Scientist: How does a small helical binder grip a surface that mixes exposed hydrocarbon with backbone groups and charges that water already satisfies? That is the problem at this site on thiol reductase thioredoxin.

The target sequence is: MVDLNWENFKAEVLKSRGLFLVDFWSPVCSPCQKMSLILDNVSQEVKEVKFGKVNILEEPEIARNYKIPATPTIIIFKDGEVIERAAGLRSEQVIINKLNSLMGL

The starting minibinder is: PDLAPFERQALTQLIENLEGKKTLEEAKKFVEKIKKVFEFFKKALKDVSPKDEDLKKRFNDLLKKVN

A model of the two together, with the target as the first chain:
């Protein structure tokens, strides 16, 4: 997964074509480690989607701009626009099903 | 100024992690491990609104114990 910050977010996410899943996490968030492992597994299975992560405490302005309520939170972009968001831990299968649905599979 | 919801959650988790440490040495190791997070909240809490005054007091009390 790509480490996203204020320097690369526009080029990596907003100017990207297709689906991009962004994982918003924090170093003090216990379930965030599990979400990261789940998303690493998903990224190996669903290679048509780009994956990145934002540390909300190192990048508070990105987190504020997207109105992140808590960690973990995922946001799915399509062609640089938000099309899906989910707060809280999600299973691998739930995420795969959602990505396949958004790809029309 | 108010803390953002994600900041309030993170600060609460930070405080609870520190309060759960059994020894001063464990607490100092935790603070060093997440030093950037601690410095972030030191700055963020200087002018915090009354809504978050309780969290500010708890944070500052913990700072006194680990210093």
């Amino acid at each position: 997964m790509v480490d996203l910050n204020w320097e690369n977010f526009k080029a990596e996410v907003l100017k990207s074509r297709g689906l991009f899943l962004v994982d918003f996490w924090s170093p003090v968030c216990s379930p965030c480690q599990k979400m990261s492992l789940i998303l690493d597994n998903v990224s190996q299975e669903v290679k048509e989607v780009k994956f990145g992560k934002v540390n909300i405490l190192e990048e508070p302005e990105i987190a504020r701009n997207y109105k992140i309520p808590a960690t973990p939170t995922i946001i799915i972009f399509k062609d640089g626009e938000v099309i899906e968001r989910a707060a809280g831990l999600r299973s691998e299968q739930v995420i795969i099903n959602k990505l396949n649905s958004l790809m029309g599979l | 100024p108010d803390l953002a919801p994600f900041e309030r959650q993170a600060l609460t988790q930070l405080i609870e992690n520190l309060e759960g440490k059994k020894t001063l040495e464990e607490a100092k190791k935790f603070v060093e491990k997440i030093k950037k997070v601690f410095e972030f909240f030191k700055k963020a809490l200087k002018d915090v609104s009354p809504k978050d005054e309780d969290l500010k007091k708890r944070f500052n009390d913990l700072l006194k114990k680990v210093n």

Colleague: It has to repay the cost of displacing that water with close packing and polar partners. Every structure and binding verdict here comes from computation, with nothing measured.

Scientist: The first trial mutates the binder with Gln9His, Leu11Ile and Leu14Ala, all in helix 1. Gln9 rests on target Ala70 and hydrogen-bonds to target Thr71's backbone, Leu11 has no steady partner, and Leu14 grazes target Val28. Is it predicted to bind better?

Colleague: No, predicted binding is about the same, so the start remains the incumbent. Ala14 settles against target Val28, but His9 keeps only the packing and binder Val37 leaves target Leu57. Gains and losses may cancel.

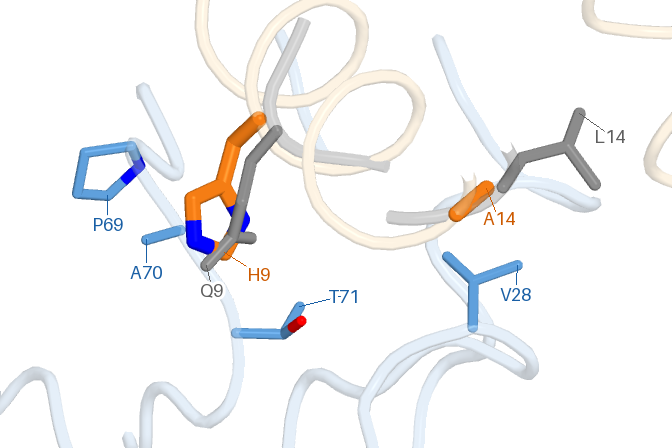
Gln9His and Leu14Ala by target Val28, Ala70 and Thr71, with old side chains gray, new ones orange and target residues blue. In every panel, a dashed line is a polar contact in that particular model; the text goes by what most predictions agree on, which may be fewer bonds.

Scientist: Next come Phe6Trp, Glu7Gln and Ala10Val. Phe6 nestles among target Ile56, Pro60, Ala63, Arg64 and Ile68, Glu7 salt-bridges that arginine, and Ala10 meets target Leu57. Is computed affinity enhanced?

Colleague: No, predicted affinity is diminished, and no reliable binding arrangement emerges. Crowding or the missing negative charge could be responsible.

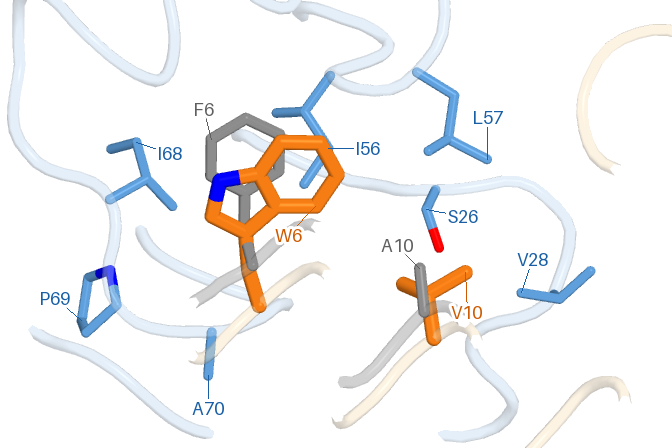
Phe6Trp and Ala10Val near target Ile56, Leu57 and Ile68.

Scientist: Do Ala4Leu, Leu14Phe and Phe41Trp improve modelled binding, or are they a liability? Loop residue Ala4 grazes target Arg64, Leu14 target Val28, and Phe41, in helix 2, target Leu57.

Colleague: They're a predicted liability, leaving the binder's placement uncertain. All three add bulk, perhaps more than fits.

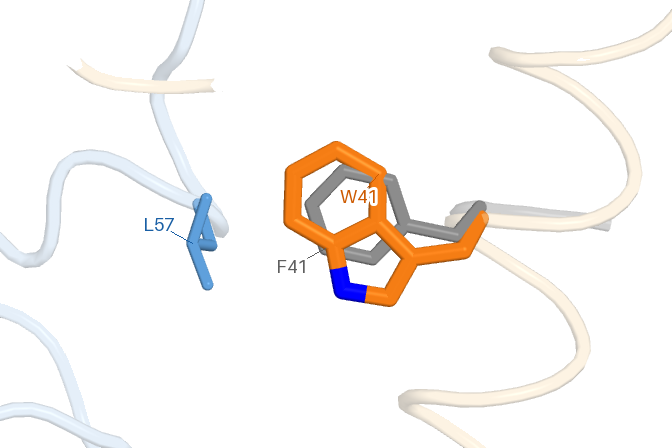
Phe41Trp overlaid on the earlier design's pose, beside target Leu57.

Scientist: Is it expected to bind better with Leu14Ala, Ala27Gly and Phe40Lys? Leu14 skims target Val28; in helix 2, Ala27 has no steady contact and Phe40 brushes target Leu57.

Colleague: No, about the same, as modelled. Lys40 hydrogen-bonds to target Leu57's backbone and pairs with target Glu58. Ala14 packs against target Val28, whose backbone bonds to binder Asn17. The cost of dehydrating polar groups, or glycine's weak helix preference, may offset these gains.

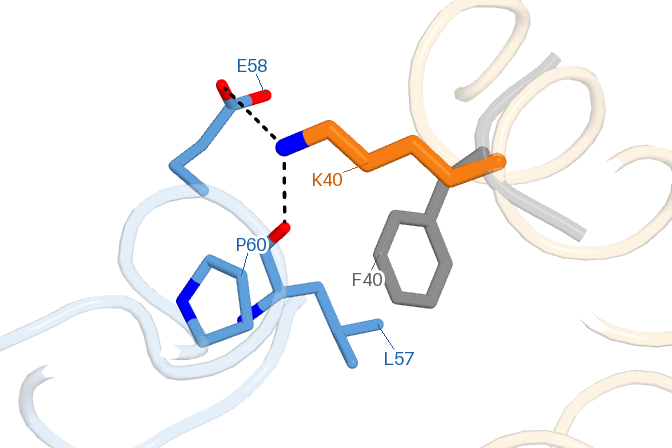
Phe40Lys beside target Leu57, Glu58 and Pro60.

Scientist: Take Pro1Ser, Gln9His and Phe40Lys. Terminal Pro1 has no steady partner, Gln9 engages target Ala70 and Thr71, and Phe40 skims target Leu57. Is modelled affinity enhanced over the incumbent?

Colleague: Yes, predicted affinity is enhanced, and this becomes the incumbent. His9 rests on target Ala70, while Lys40 only brushes target Leu57. Binder Pro5 loosens from target Pro69, but binder Leu14 and Asn17 gain packing and a backbone hydrogen bond, respectively, at target Val28. That may help, though no single mutation can take credit.

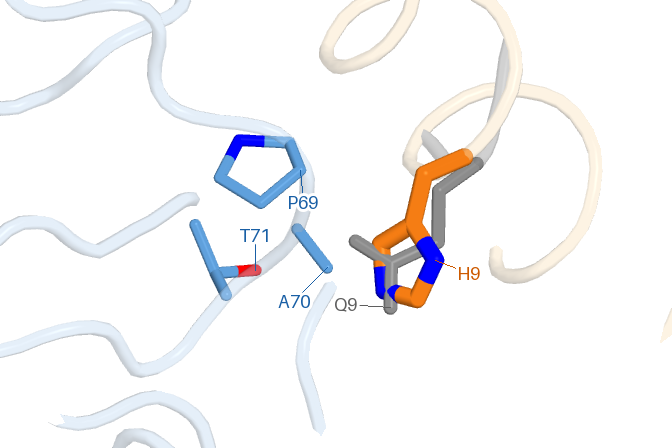
Gln9His beside target Pro69, Ala70 and Thr71.

Scientist: Are Phe6Trp, Gln13Glu and Lys40Gln a predicted improvement or a liability? Phe6 lies against target Ile56, Leu57, Pro60, Ala63 and Arg64, Gln13 against target Val28 and Cys29, and Lys40 grazes target Leu57.

Colleague: A severe liability in the prediction, with no dependable pose. Tryptophan may be oversized, and glutamate may bring an unpaired charge into the interface.

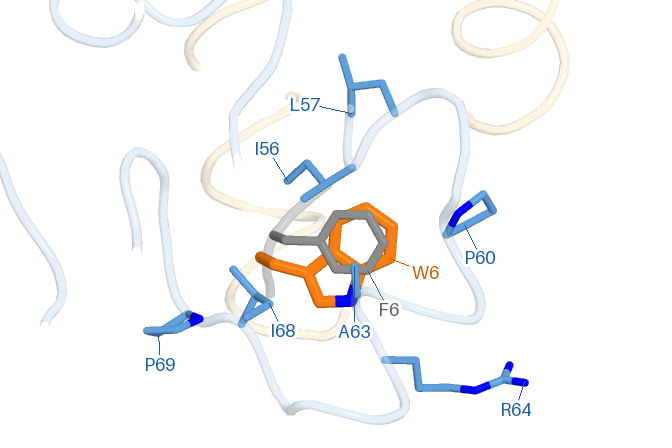
Phe6Trp among target Ile56, Pro60, Ala63 and Arg64.

Scientist: Is computed binding better with Ala10Gln, Gln13Asp and Lys36Met? Ala10 touches target Leu57, Gln13 target Val28 and Cys29, and Lys36, in helix 2, nothing steadily.

Colleague: No, it's predicted to be far worse, and the binder cannot be placed reliably. Position 10 may lack room for glutamine, and aspartate is both costly to bury and poor in helices.

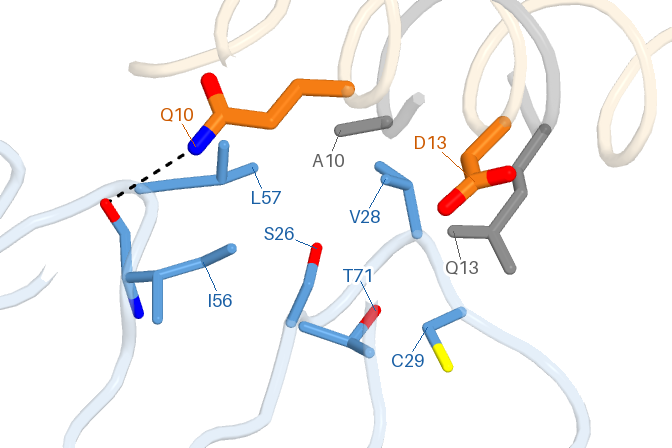
Gln13Asp and Ala10Gln near target Val28, Cys29 and Leu57.

Scientist: Now Leu14Ala, Phe30Tyr and Leu62Ala. Leu14 rests on target Val28, while Phe30 in helix 2 and Leu62 in helix 3 lack steady target contacts. Is this variant predicted to show enhanced affinity?

Colleague: Yes, computed affinity is enhanced, and all three carry forward. Ala14 still meets target Val28, Tyr30 grazes it, and binder Phe6 loses its packing with target Leu57. These contacts don't explain the gain, and Leu14Ala also appears in two neutral trials.

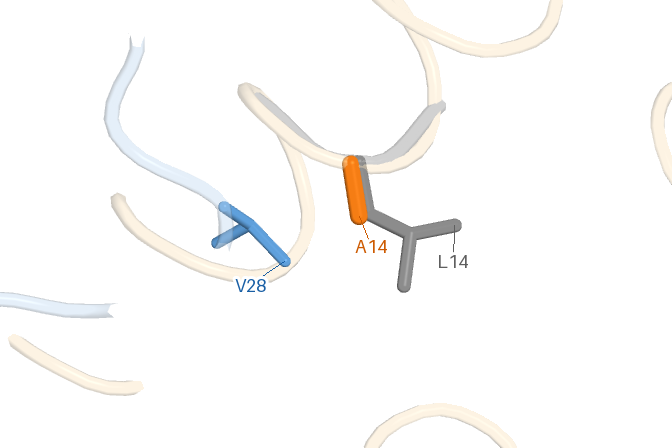
Leu14Ala beside target Val28.

Scientist: Are His9Phe, Gln13Lys and Val37Ser expected to help or hinder? His9 sits on target Ala70 and Thr71, Gln13 on target Val28 and Cys29, and Val37, from helix 2, on target Leu57.

Colleague: They're a major predicted liability, with no trustworthy arrangement. Serine may uncover the target's leucine, while lysine may bury a charge.

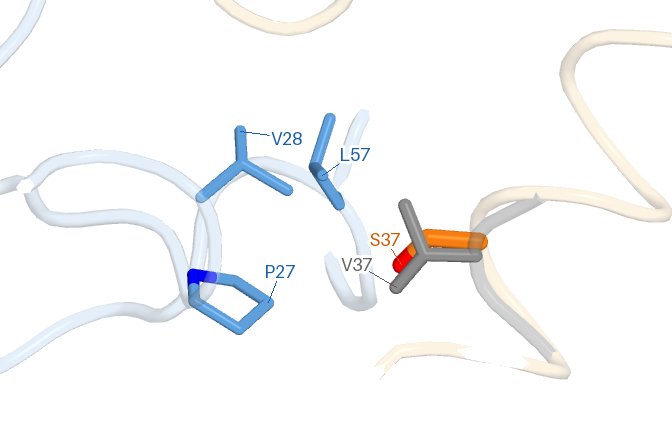
Val37Ser overlaid on the earlier design's pose, near target Pro27, Val28 and Leu57.

Scientist: Is it predicted to bind better with Glu7Thr, His9Tyr and Ala10Thr? Glu7 pairs with target Arg64, His9 contacts target Ala70 and Thr71, and Ala10 target Leu57.

Colleague: No, far worse as modelled, and its position is unresolved. Threonine cannot form the salt bridge, and two beta-branched residues could weaken helix 1.

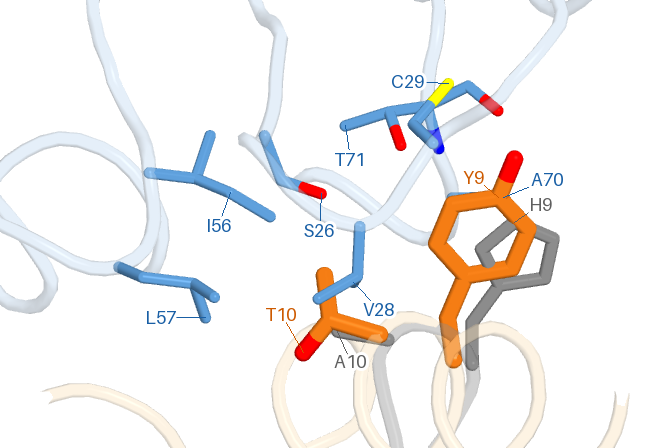
His9Tyr and Ala10Thr overlaid on the earlier design's pose, near target Leu57, Ala70 and Thr71.

Scientist: Consider His9Val, Ala14Leu and Tyr30Trp. His9 leans on target Ala70 and Thr71, and Ala14 on target Val28, which Tyr30 skims. Is predicted affinity enhanced?

Colleague: No, expected affinity is diminished. Leu14 and Trp30 both pack against target Val28, and binder Val37 reaches target Pro27, but Val9 merely brushes target Pro69 and Ala70. Losing histidine's reach may outweigh the added packing.

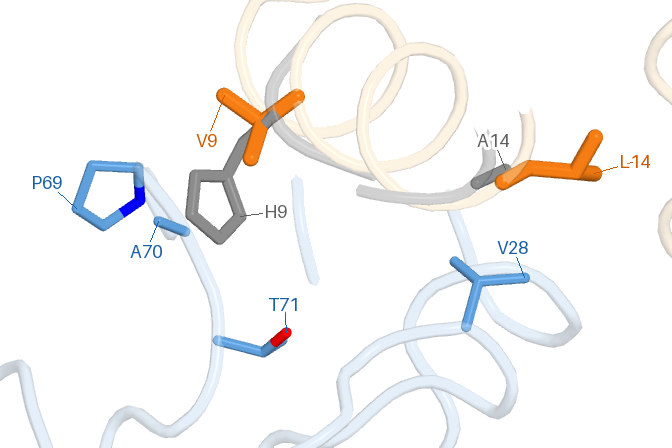
His9Val and Ala14Leu near target Val28, Pro69 and Ala70.

Scientist: Do Pro5Met, Ile15Leu and Ile34His improve computed binding or impair it? In helix 1, Pro5 grazes target Ile68 and Pro69, and Ile15 has no steady partner. Ile34, in helix 2, skims target Val28.

Colleague: They improve predicted binding, giving a new incumbent. Met5 lies against target Lys67 and Pro69, and His34 against target Pro27 and Val28. Binder Phe41 gains packing with target Leu57, though binder Gln13 loses it with target Val28. Fuller contact at both ends of the site plausibly helps.

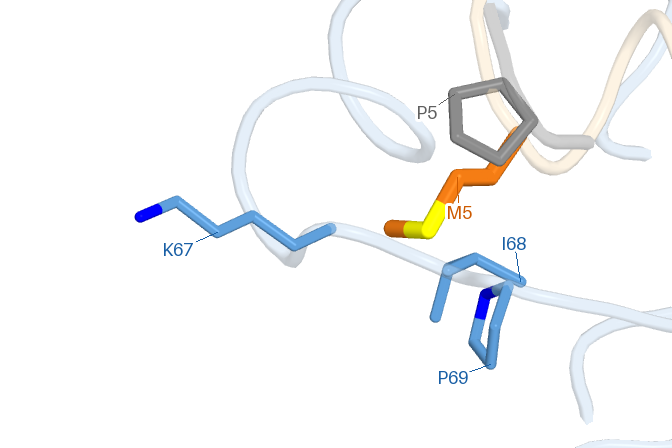
Pro5Met beside target Lys67, Ile68 and Pro69.

Scientist: Is modelled binding better with Glu7Leu, Ala10Glu and Val37Leu? Glu7 now only brushes target Arg64, while Ala10 and Val37 both press on target Leu57.

Colleague: No, it's computed to be far worse, with no convincing pose. A carboxylate and a bulkier neighbor probably suit that snug, nonpolar spot poorly.

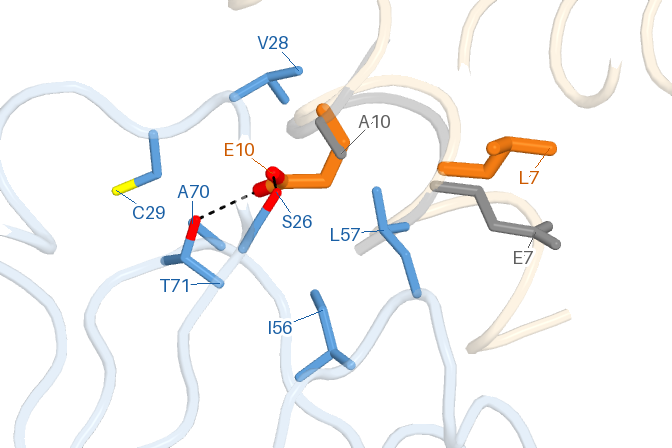
Ala10Glu and Glu7Leu with target Val28, Ile56 and Leu57.

Scientist: Next are Ala14Leu, Tyr30Trp and Lys40Gln. Ala14 meets target Val28, Tyr30 grazes it, and Lys40 skims target Leu57 and Glu58. Is expected affinity enhanced?

Colleague: No, diminished in the prediction. Leu14 and binder Gln13 pack against target Val28, and Gln40 bonds to target Leu57's backbone. But Trp30 has no steady partner, binder Asn17 loses its hydrogen bond, and binder Phe41 its packing. Both trials pairing Leu14 with Trp30 lose ground, suggesting excess bulk.

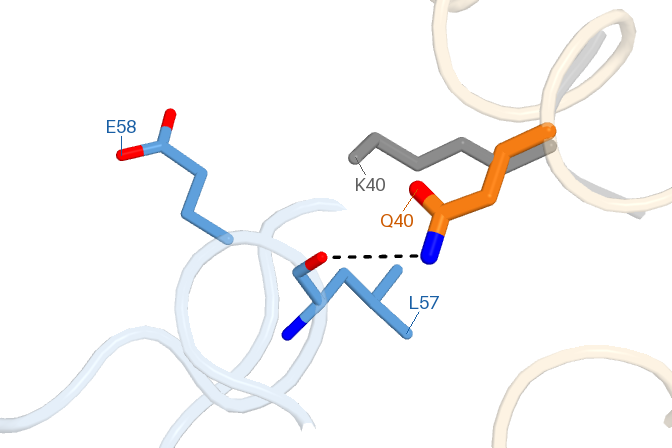
Lys40Gln beside target Leu57 and Glu58.

Scientist: What about Lys28Arg and Ala44Leu in helix 2, Asp47Asn in a loop, and Leu63Ile in helix 3? None of the old residues steadily touches the target. Improvement or liability, as modelled?

Colleague: A predicted improvement, and all four join the incumbent. The new residues make no steady target contacts either, so any explanation, such as altered packing within the binder, is conjecture.

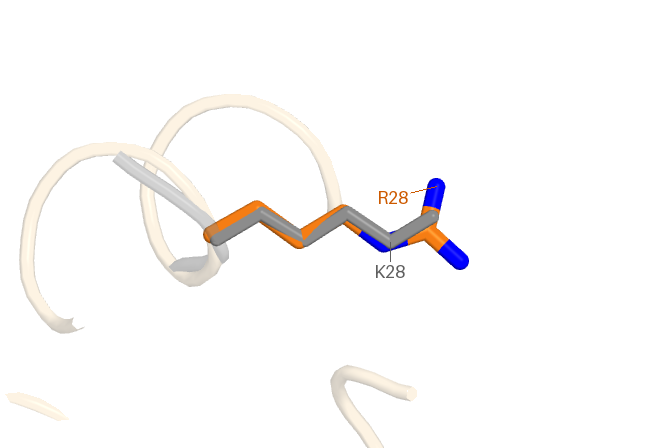
Lys28Arg, with no target residue close enough to draw.

Scientist: Is it expected to bind better with Gln13Lys, Tyr30Thr and Phe41Tyr? Gln13 rests on target Cys29, Tyr30 brushes target Val28, and Phe41 lies against target Leu57.

Colleague: No, predicted binding is far worse, with no reliable placement. Every variant with a charge at position 13 fares this way, suggesting a burial penalty, although none isolates it.

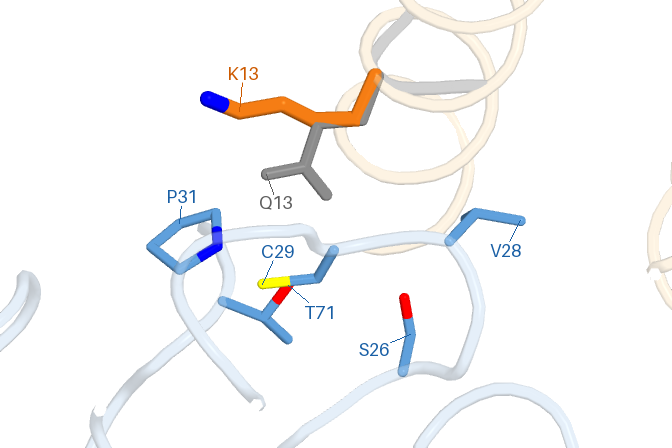
Gln13Lys overlaid on the earlier design's pose, near target Val28, Cys29 and Pro31.

Scientist: Do Phe6Ile, Ala10Val and Phe41Tyr enhance predicted affinity? Phe6 spans target Ile56, Pro60, Ala63, Arg64 and Ile68, sharing a backbone hydrogen bond with the last. Ala10 and Phe41 touch target Leu57.

Colleague: No, computed affinity is greatly diminished. Ile6 contacts only target Ile56, Ile68 and Ala70. Val10 meets target Ile56 and Leu57, but Tyr41 just grazes that leucine. Binder Glu7 loses its salt bridge to target Arg64, and binder His9 its packing with target Thr71. Isoleucine probably cannot fill the ring's space.

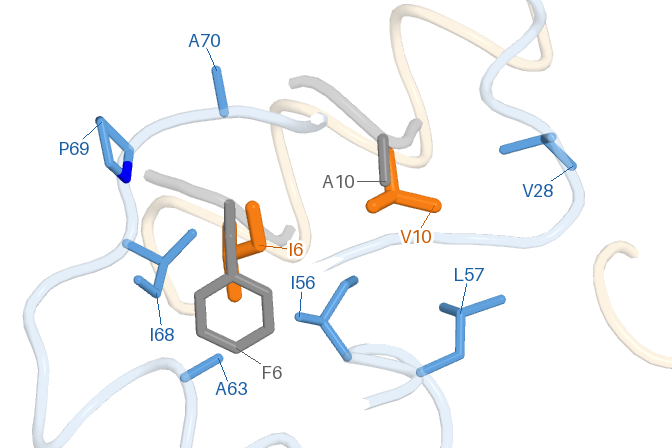
Phe6Ile and Ala10Val near target Ile56, Leu57, Ile68 and Ala70.

Scientist: Are Phe6Ile, Gln13Val and Asn17Thr expected to be a help or a liability? Phe6 occupies that same patch, Gln13 touches target Cys29, and Asn17 bonds to target Val28's backbone.

Colleague: A large predicted liability. Ile6 contacts target Ile56, Ala63, Ile68 and Ala70, Val13 only skims target Val28, and Thr17 disengages. Binder Glu7 trades its salt bridge for packing with target Pro60, while binder His9 and His34 lose target Thr71 and Pro27, respectively. The branched replacements seem too short.

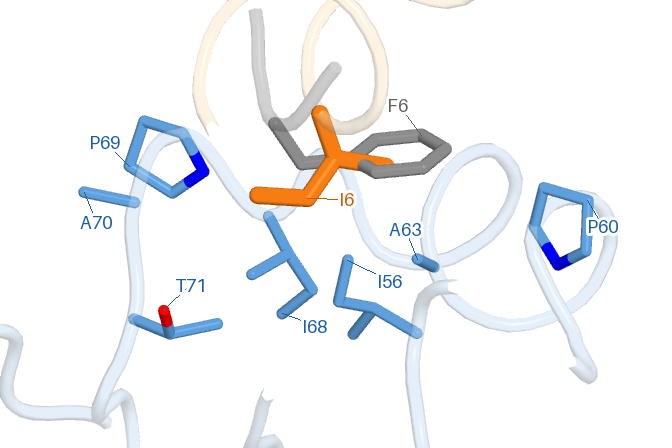
Phe6Ile among target Ile56, Ala63, Ile68 and Ala70.

Scientist: Is predicted binding better with Met5Thr, Asn17Glu and Lys40Pro? Met5 rests on target Pro69, Asn17 bonds to target Val28's backbone, and Lys40 now packs against target Leu57 and bonds to its backbone.

Colleague: No, far worse as modelled. Thr5 retains target Pro69 and Glu17 hydrogen-bonds to target Ser30, but Pro40 has no steady contact. Binder Phe6 swaps target Ile68 for Leu57, binder Phe41 loses that leucine, and binder His9 loses target Thr71. Proline, lacking an amide hydrogen, may distort helix 2.

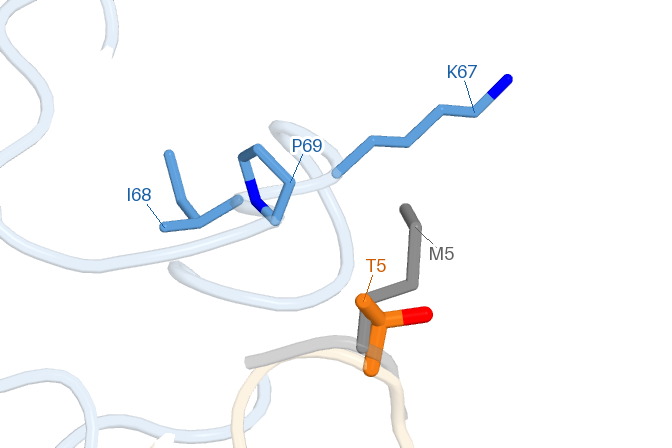
Met5Thr beside target Lys67, Ile68 and Pro69.

Scientist: Which design is best overall?

Colleague: The incumbent carrying Pro1Ser, Pro5Met, Gln9His, Leu14Ala, Ile15Leu, Lys28Arg, Phe30Tyr, Ile34His, Phe40Lys, Ala44Leu, Asp47Asn, Leu62Ala and Leu63Ile. It is predicted to bind far better than the start, with a confidently modelled interface.

Its sequence is: SDLAMFERHALTQALENLEGKKTLEEARKYVEKHKKVFEKFKKLLKNVSPKDEDLKKRFNDAIKKVN

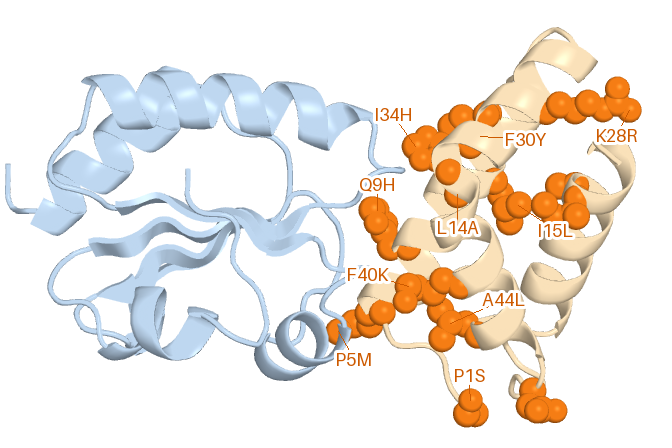
The final complex, with the target pale blue, the binder pale orange and side chains that differ from the start as orange spheres.

Scientist: So what does this target want from a binder?

Colleague: The predictions favor closely fitted packing edged with polar contacts, though grouped mutations make each preference an inference. On helix 1, that means phenylalanine at 6 for the patch around target Ile56 and Ile68, and small alanines at 10 and 14 against target Leu57 and Val28. Around them, Met5 covers target Pro69, Glu7 pairs with target Arg64, His9 meets target Ala70 and Thr71, neutral Gln13 touches target Cys29, and Asn17 bonds to target Val28's backbone.

On helix 2, they favor His34 against target Pro27 and Val28, with nonpolar Val37 and Phe41 around target Leu57 and Lys40 reaching its backbone. They disfavor variants with tryptophan or isoleucine at binder position 6, anything larger than alanine at 10, a charge at 13, Leu14 together with Trp30, or proline at 40.